The target is H(+)-transporting two-sector ATPase.

Target sequence: MDPNIIGAEHYNVARGVQKILQDCKSLQDIIAILGMDELSEEDKLTVARARKIQRFLSQPFQVAEVFTGHAGKLVPLEETIKGFSKILQGEYDHLPEVAFYMVGPIEEVAAKAETLAKS

Starting minibinder: SERAERKRLAEEFIEGLEILLENLDAEGRIRELRAPGSRRSLAEMREEDAIDERMIRNAERQAEILRELFPDD

The predicted pose of the binder on its target:
């Protein structure tokens, strides 16, 4: 992967996801044996960010490149990458994980979270 | 059992992240193959097709994982 061709943000996001994966692998046994509630607050934050990223990728990213018209959103790769970057930086740590499901660009997460809070 | 279920879900959680990273790397590779001024060999064209097919299979598996991890979504 060449950051000069794919862009620095894409490269940095891929490496950030790699780091979160490594961190979550180190926690895997604790989660399986004791459950997520037994994690330190730092490790809970890491896992929460990972779960948000997985939900954010649920439909739009996968759909854009493979022609599926699933009810989700068709989002340019660059917008999806920006969303990952913001999640990894902690800009959305205060929002519920459910707000990240089946949204298009990251800006829709805040709007969805506000709607869920009013329910 | 509850512990067996937590183990299964933890394994799927990790698999979901592995698929995400694989797809990010695959997207990056496709952008390299499609870079302006680049001419792709027959082998590189076959590589692009293989990447596309892998991403489709990955999308299917990831959807299954998300249903398991987030059943209320």
């Amino acid at each position: 992967m060449d950051p000069n061709i794919i862009g620095a943000e894409h490269y940095n996001v891929a490496r950030g996801v790699q780091k979160i994966l490594q961190d979550c692998k180190s926690l895997q046994d604790i989660i399986a044996i004791l459950g997520m509630d037994e994690l330190s607050e730092e490790d809970k934050l890491t896992v929460a960010r990972a779960r948000k990223i997985q939900r954010f990728l649920s439909q739009p990213f996968q759909v854009a490149e493979v022609f599926t018209g699933h009810a989700g959103k068709l989002v340019p790769l660059e917008e999806t990458i920006k969303g990952f970057s913001k999640i990894l930086q902690g800009e959305y740590d205060h929002l519920p994980e459910v707000a990240f499901y089946m949204v298009g660009p990251i800006e829709e997460v805040a709007a969805k979270a506000e709607t869920l809070a009013k329910s | 059992s509850e512990r067996a279920e937590r183990k299964r879900l933890a394994e799927e959680f990790i698999e979901g992240l592995e698929i995400l990273l694989e797809n990010l790397d695959a997207e990056g590779r496709i952008r390299e193959l499609r870079a302006p001024g680049s001419r792709r060999s027959l082998a590189e064209m076959r590589e692009e097709d293989a990447i596309d097919e892998r991403m489709i299979r990955n999308a299917e598996r990831q959807a299954e994982i998300l249903r398991e991890l987030f059943p209320d979504d």

Every structure and binding outcome here comes from computation, not experiment.

Q: Round 1 makes the binder swaps E11L, F13V, G28P and D73S. F13 rests against target C24, V47, A50, R51 and Q54, D73 forms a salt bridge with target R55, and E11 and G28 only graze the target. What happens?

A: Predicted binding is much weaker, with no reliable binding mode, so the starting design remains the running best. Valine may underfill the space around F13, and proline probably disrupts the binder's first helix.

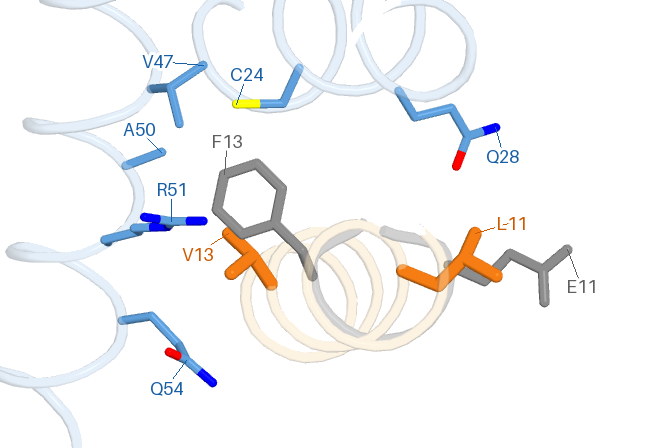
F13V and E11L near target C24, Q28, A50 and Q54, with old side chains gray, new ones orange and target residues blue. Dashes in these pictures mark polar contacts in a single prediction; some don't hold up in repeat predictions, and the text doesn't count them.

Q: Round 2 tries L17A, L21V, G28M and D49N. L17 contacts target L21, C24, A50 and Q54, binder L21 meets target A14, V17 and Q18, and D49 has no steady partner. How does it fare?

A: It underperforms badly in silico and cannot be placed with confidence. Shortening both leucines likely removes much of the hydrophobic contact.

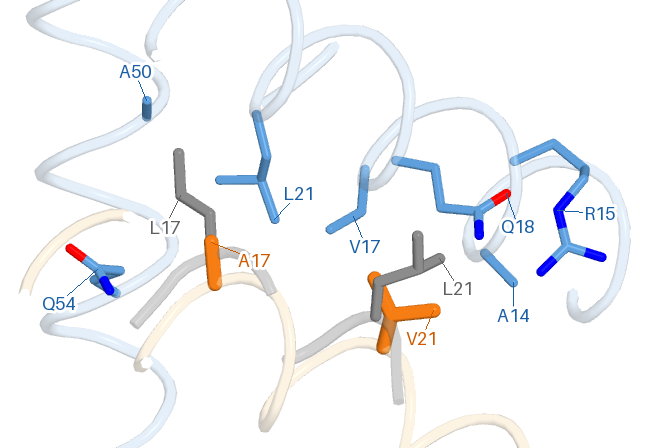
L17A and L21V beside target A14, V17, L21 and A50.

Q: Round 3 brings E11F, E18A, L20F and L24M. E18 pairs with target K25, L20 lies against target V17, I53, L57 and F84, and L24 against target A14, V17 and F84. What is the result?

A: Predicted affinity decreases sharply, and the placement is uncertain. Reshaping neighbouring leucines may spoil their fit, while alanine cannot form the salt bridge.

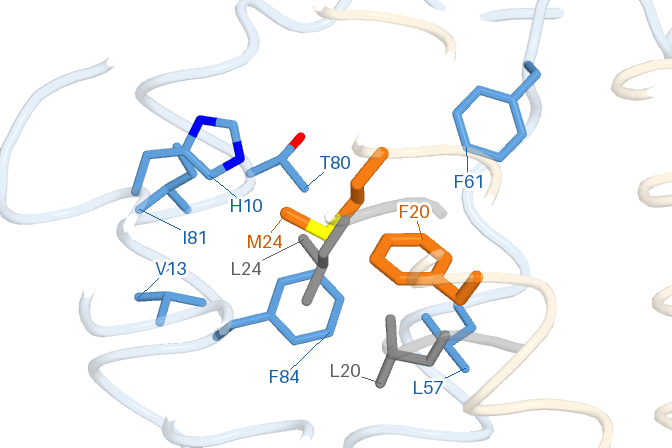
L24M and L20F among target H10, V13, L57 and F84.

Q: Round 4 combines L20R, E27D, A63L and L69K. Apart from L20 on its hydrophobic patch, the old residues touch the target little or not at all. What follows?

A: The set is computed to be highly unfavorable, with no dependable complex. R20 is the natural suspect, since burying a charge among nonpolar side chains is costly.

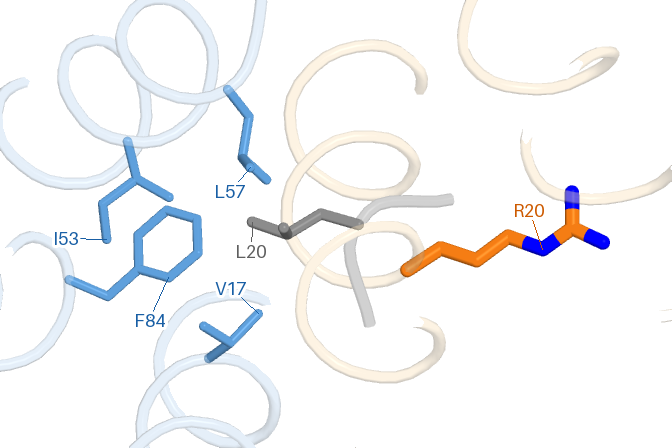
L20R, overlaid on the earlier pose, with target V17, I53, L57 and F84.

Q: Round 5 tests E18I, N23S, A35L and A59R. E18 bridges to target K25, A35 brushes target I5, and N23 and A59 make no lasting contact. What is the effect?

A: The swaps are predicted to be very harmful, leaving no convincing pose. Losing the salt bridge may contribute, as may crowding from the long R59.

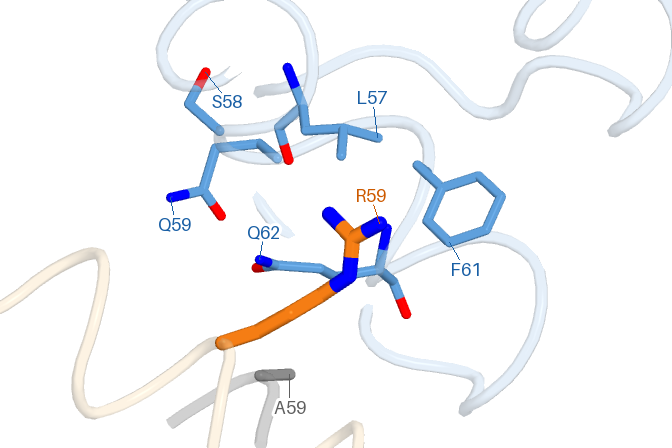
A59R, overlaid on the earlier pose, near target L57, S58, Q59 and F61.

Q: Round 6 introduces D25H, E27A, D52M and A59N. D25 touches target M1 and pairs with target R15, E27 grazes target H10 and L77, and D52 and A59 have no steady partners. How does it compare?

A: Predicted binding is stronger, and this becomes the running best. H25 keeps target M1 without the salt bridge, M52 reaches target V63, and binder L20 and N23 gain target F61. Removing acidic groups near this nonpolar surface may help, though no swap is tested alone.

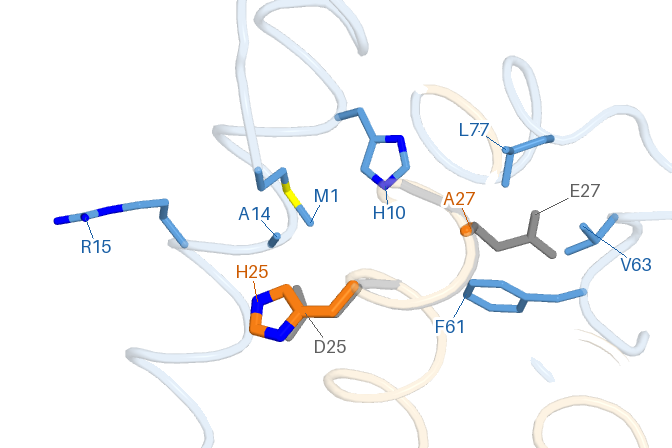
E27A and D25H with target M1, H10, R15, F61 and L77.

Q: Round 7 applies L17F, L20M, G37S and M52D. Both leucines sit in the hydrophobic interface, M52 touches target V63, and G37 has no stable contact. What happens?

A: Predicted affinity decreases greatly, and no trustworthy pose emerges. A rigid ring may fit poorly at 17, and aspartate returns a charge to position 52.

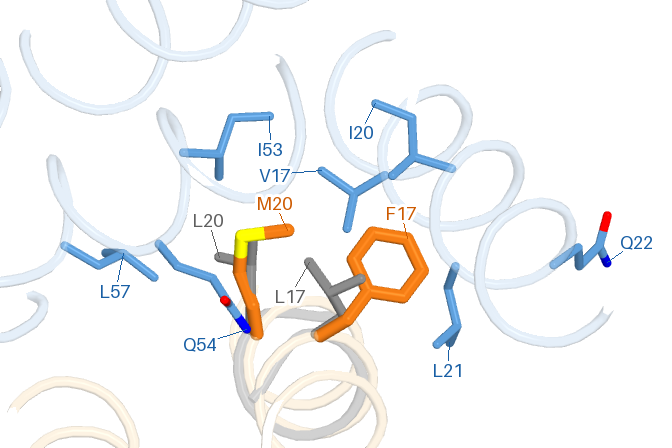
L17F and L20M, overlaid on the earlier pose, by target V17, L21, I53 and L57.

Q: Round 8 uses E11R, F13G, G28A and L69W. F13 makes broad contact around target A50, while the others only skim the target. How does it do?

A: The variant underperforms by a wide margin in silico and binds in a different modelled pose. W69 contacts target Q54 and L57, but G13 hardly touches anything. Glycine probably both removes an anchor and loosens the helix.

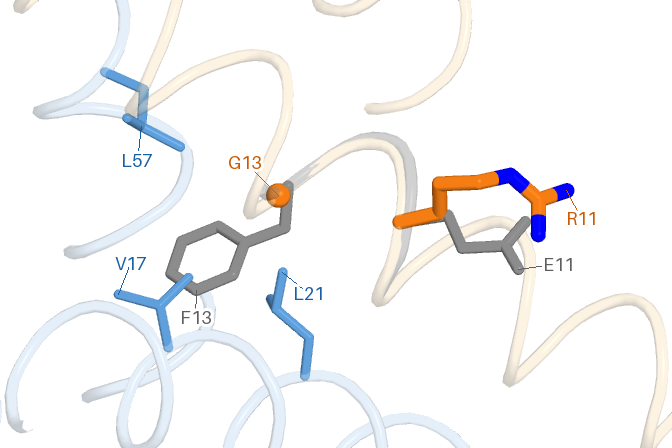
F13G and E11R, with the old binder overlaid on the new pose, near target V17, L21 and L57.

Q: Round 9 makes A10K, L17Q, R31V and Q62E. A10 and Q62 touch lightly, L17 nestles by target L21 and A50, and R31 hydrogen-bonds to target H10 and the I6 backbone and pairs with target E78. What results?

A: Predicted binding is far weaker. K10 gains a salt bridge to target D29, but Q17 retains only target L21, and V31 only target I6. The new charge pair apparently cannot repay the lost packing and polar bonds.

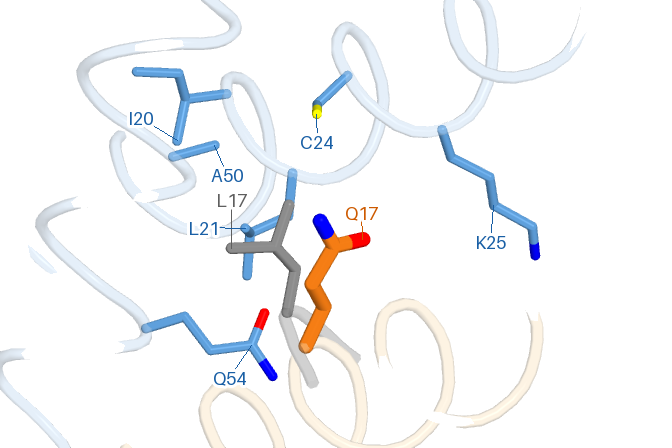
L17Q amid target L21, C24, A50 and Q54.

Q: Round 10 tries I30D, A35L, M55S and L66Q. I30 contacts target V63, M55 target F61 and V63, and L66 target Q54 and S58, while A35 brushes target I5. What is the outcome?

A: These swaps are computed to be strongly unfavorable, and the binder's position is unresolved. Turning nonpolar residues polar may weaken both the interface and the binder's own core.

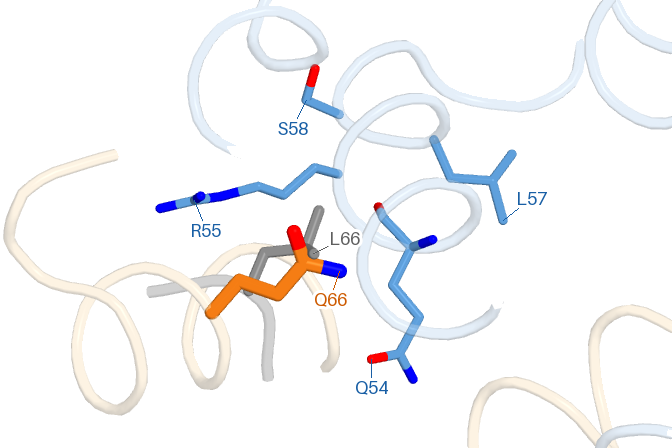
L66Q, overlaid on the earlier pose, beside target Q54, R55, L57 and S58.

Q: Round 11 tests R3F, F13L, G16Q and L17M. R3 touches target I33, G16 grazes target Q54, and F13 and L17 share target C24, A50 and Q54. How does it fare?

A: The set is predicted to be harmless but no improvement, so it is not kept. L13 holds target A50, R51 and Q54, M17 extends to target I20 and I53, F3 adds target A32, and Q16 rests on target Q54. Sizeable, flexible hydrophobes seem acceptable at 13 and 17, though gains may mask losses.

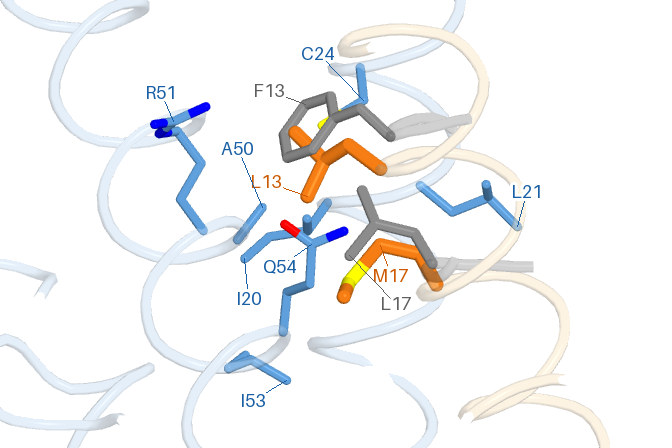
L17M and F13L with target I20, L21, A50, I53 and Q54.

Q: Round 12 brings E12L, G16S, I56R and D73N. E12 has no steady partner, G16 and I56 skim target Q54 and F67 respectively, and D73 pairs with target R55. What follows?

A: The variant outperforms the running best in silico and replaces it. S16 hydrogen-bonds to target Q54, N73 hydrogen-bonds to target R55, and L12 and R56 make no lasting contact. The added bond and a helix stiffened by losing glycine are plausible causes, but the credit cannot be divided.

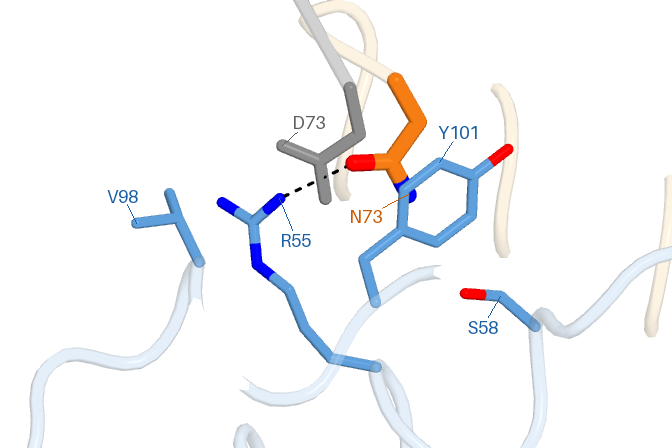
D73N near target R55, S58, V98 and Y101.

Q: Round 13 combines R6I, E11D, L20F and D72V. R6 hydrogen-bonds to the backbone of target A32 and I33, E11 grazes target Q28, L20 meets target V17, L57 and F84, and D72 bridges to target R55. What happens?

A: Predicted affinity decreases steeply. F20 adds target I53 and D11 bonds to target Q28, but I6 and V72 lose their predecessors' polar links. Those links, at either end of the binder, may help hold it in place.

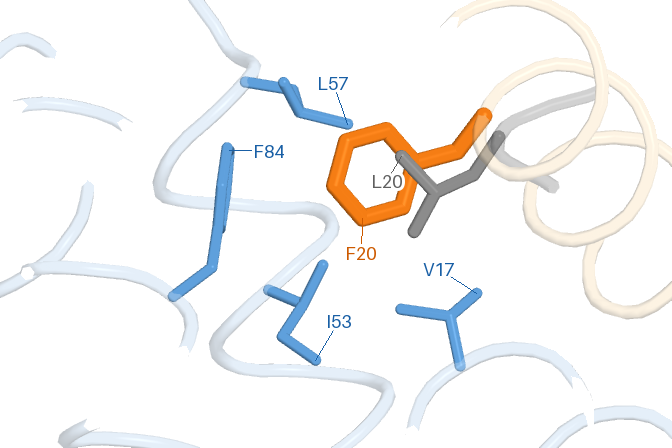
L20F against target V17, I53, L57 and F84.

Q: Round 14 introduces R3E, L17F, L24Y and L69S. R3 and L69 touch lightly, L17 contacts target L21, C24 and A50, and L24 contacts target V13, A14, V17 and F84. How does it compare?

A: Predicted binding is much weaker, and the pose shifts. F17 moves toward target A14 and F84, Y24 toward target I6 and E78, and E3 sits near the like-charged target D29. The rings may push the helix out of register, costing binder R6 its backbone bonds.

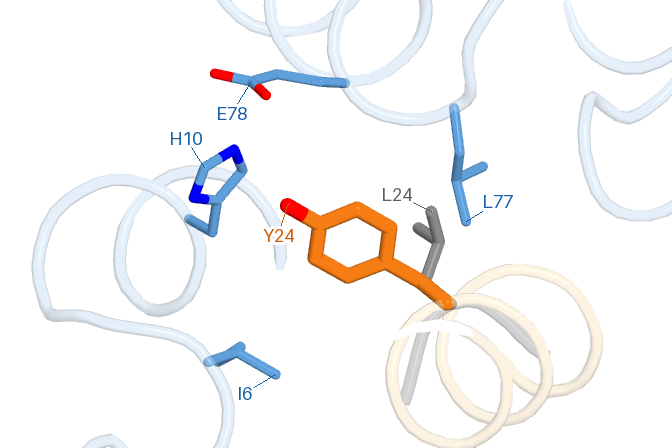
L24Y, with the old binder overlaid on the new pose, by target I6, H10, L77 and E78.

Q: Round 15 makes F13L, L24A, E32Q and D72E. F13 and L24 supply hydrophobic contact, E32 bonds to the backbone of target D2, and D72 pairs with target R55. What is the effect?

A: The combination is predicted to be severely harmful, with no credible pose. Since F13L was tolerated in round 11, suspicion falls mainly on the gap left by L24A.

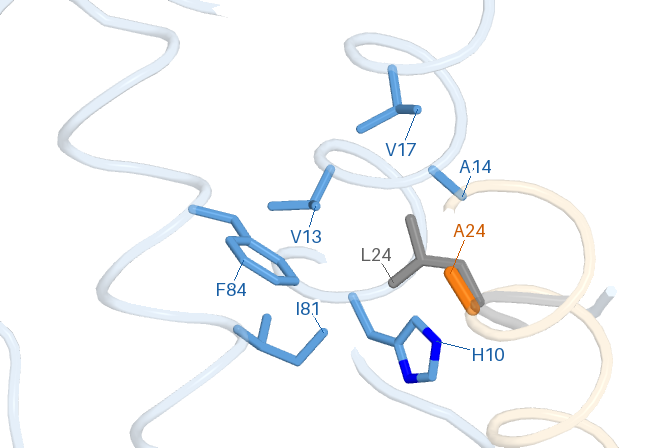
L24A, overlaid on the earlier pose, among target V13, A14, V17 and F84.

Q: Round 16 tries I14M, L20F, H25R and N73S. I14 contacts target C24, K25 and Q28, L20 its usual patch, H25 target M1, and N73 target R55 and Y101. How does it do?

A: It underperforms heavily in silico. R25 bonds to target Q18, S73 bonds to target Y101 instead of R55, and F20 again reaches target I53. M14 trades target Q28 for L21, and binder R6, K7 and A10 lose their packing on target A32. No single culprit is evident.

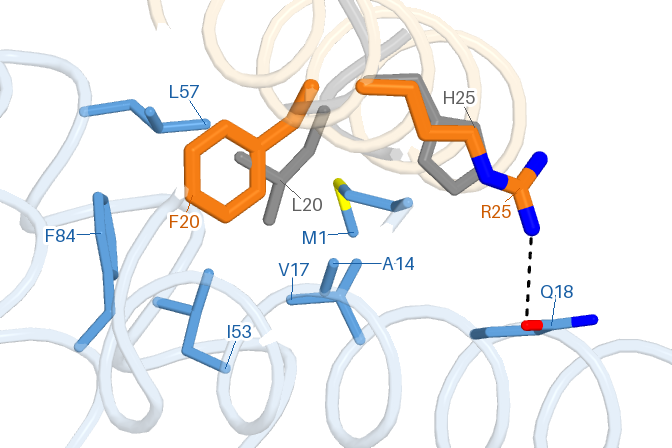
L20F and H25R with target M1, V17, Q18, L57 and F84.

Q: Round 17 applies K7V, A10M, L24K and A27L. K7 and A10 lean on target A32, L24 covers the patch around target V17, and A27 grazes target H10 and L77. What results?

A: Predicted affinity decreases drastically, and no reliable complex forms. Lysine likely buries a charge, and the larger residues at 10 and 27 may crowd the interface.

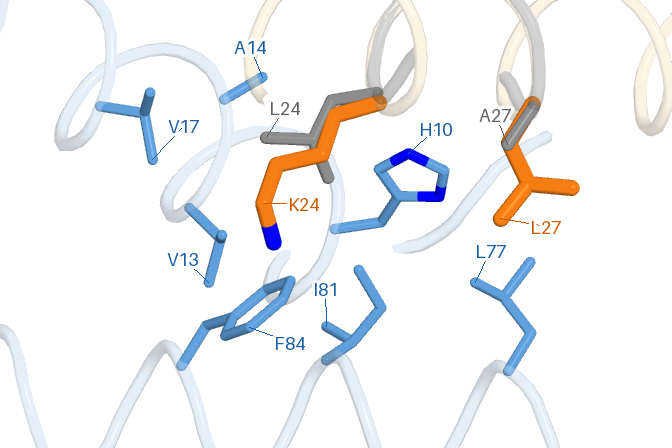
L24K and A27L, overlaid on the earlier pose, near target H10, V17, L77 and F84.

The best design overall comes from round 12, with far stronger predicted binding than the start. It carries D25H, E27A, D52M and A59N, plus E12L, G16S, I56R and D73N.

Final sequence: SERAERKRLAELFIESLEILLENLHAAGRIRELRAPGSRRSLAEMREEDAIMERMRRNNERQAEILRELFPDN

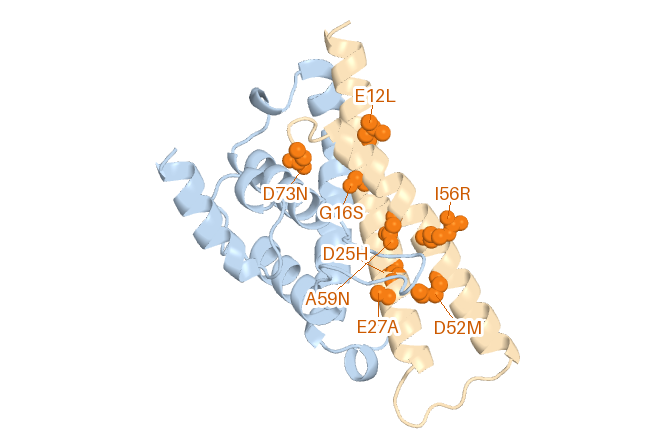
The final complex, with the target pale blue, the binder pale orange and side chains changed from the start as orange spheres.

The predictions favor a binder helix that lays F13, I14, L17, L20, L21 and L24 along the target's hydrophobic surface, from V13 and F84 across to C24 and A50, supported by binder L66 and F70. Leucine is the best-supported choice at 20, 21 and 24, while leucine at 13 and methionine at 17 are tolerated together with other swaps.

Around this core, they favor polar partners: binder R6 for the target A32 and I33 backbone, S16 for target Q54, E18 for target K25, R31 for target H10 and E78, and D72 and N73 for target R55. They disfavor designs that shrink the core residues, make them polar or charged, put aromatic rings at 17, 20 or 24, or strip away the flanking polar bonds. Because swaps always come in groups, each of these preferences is an inference.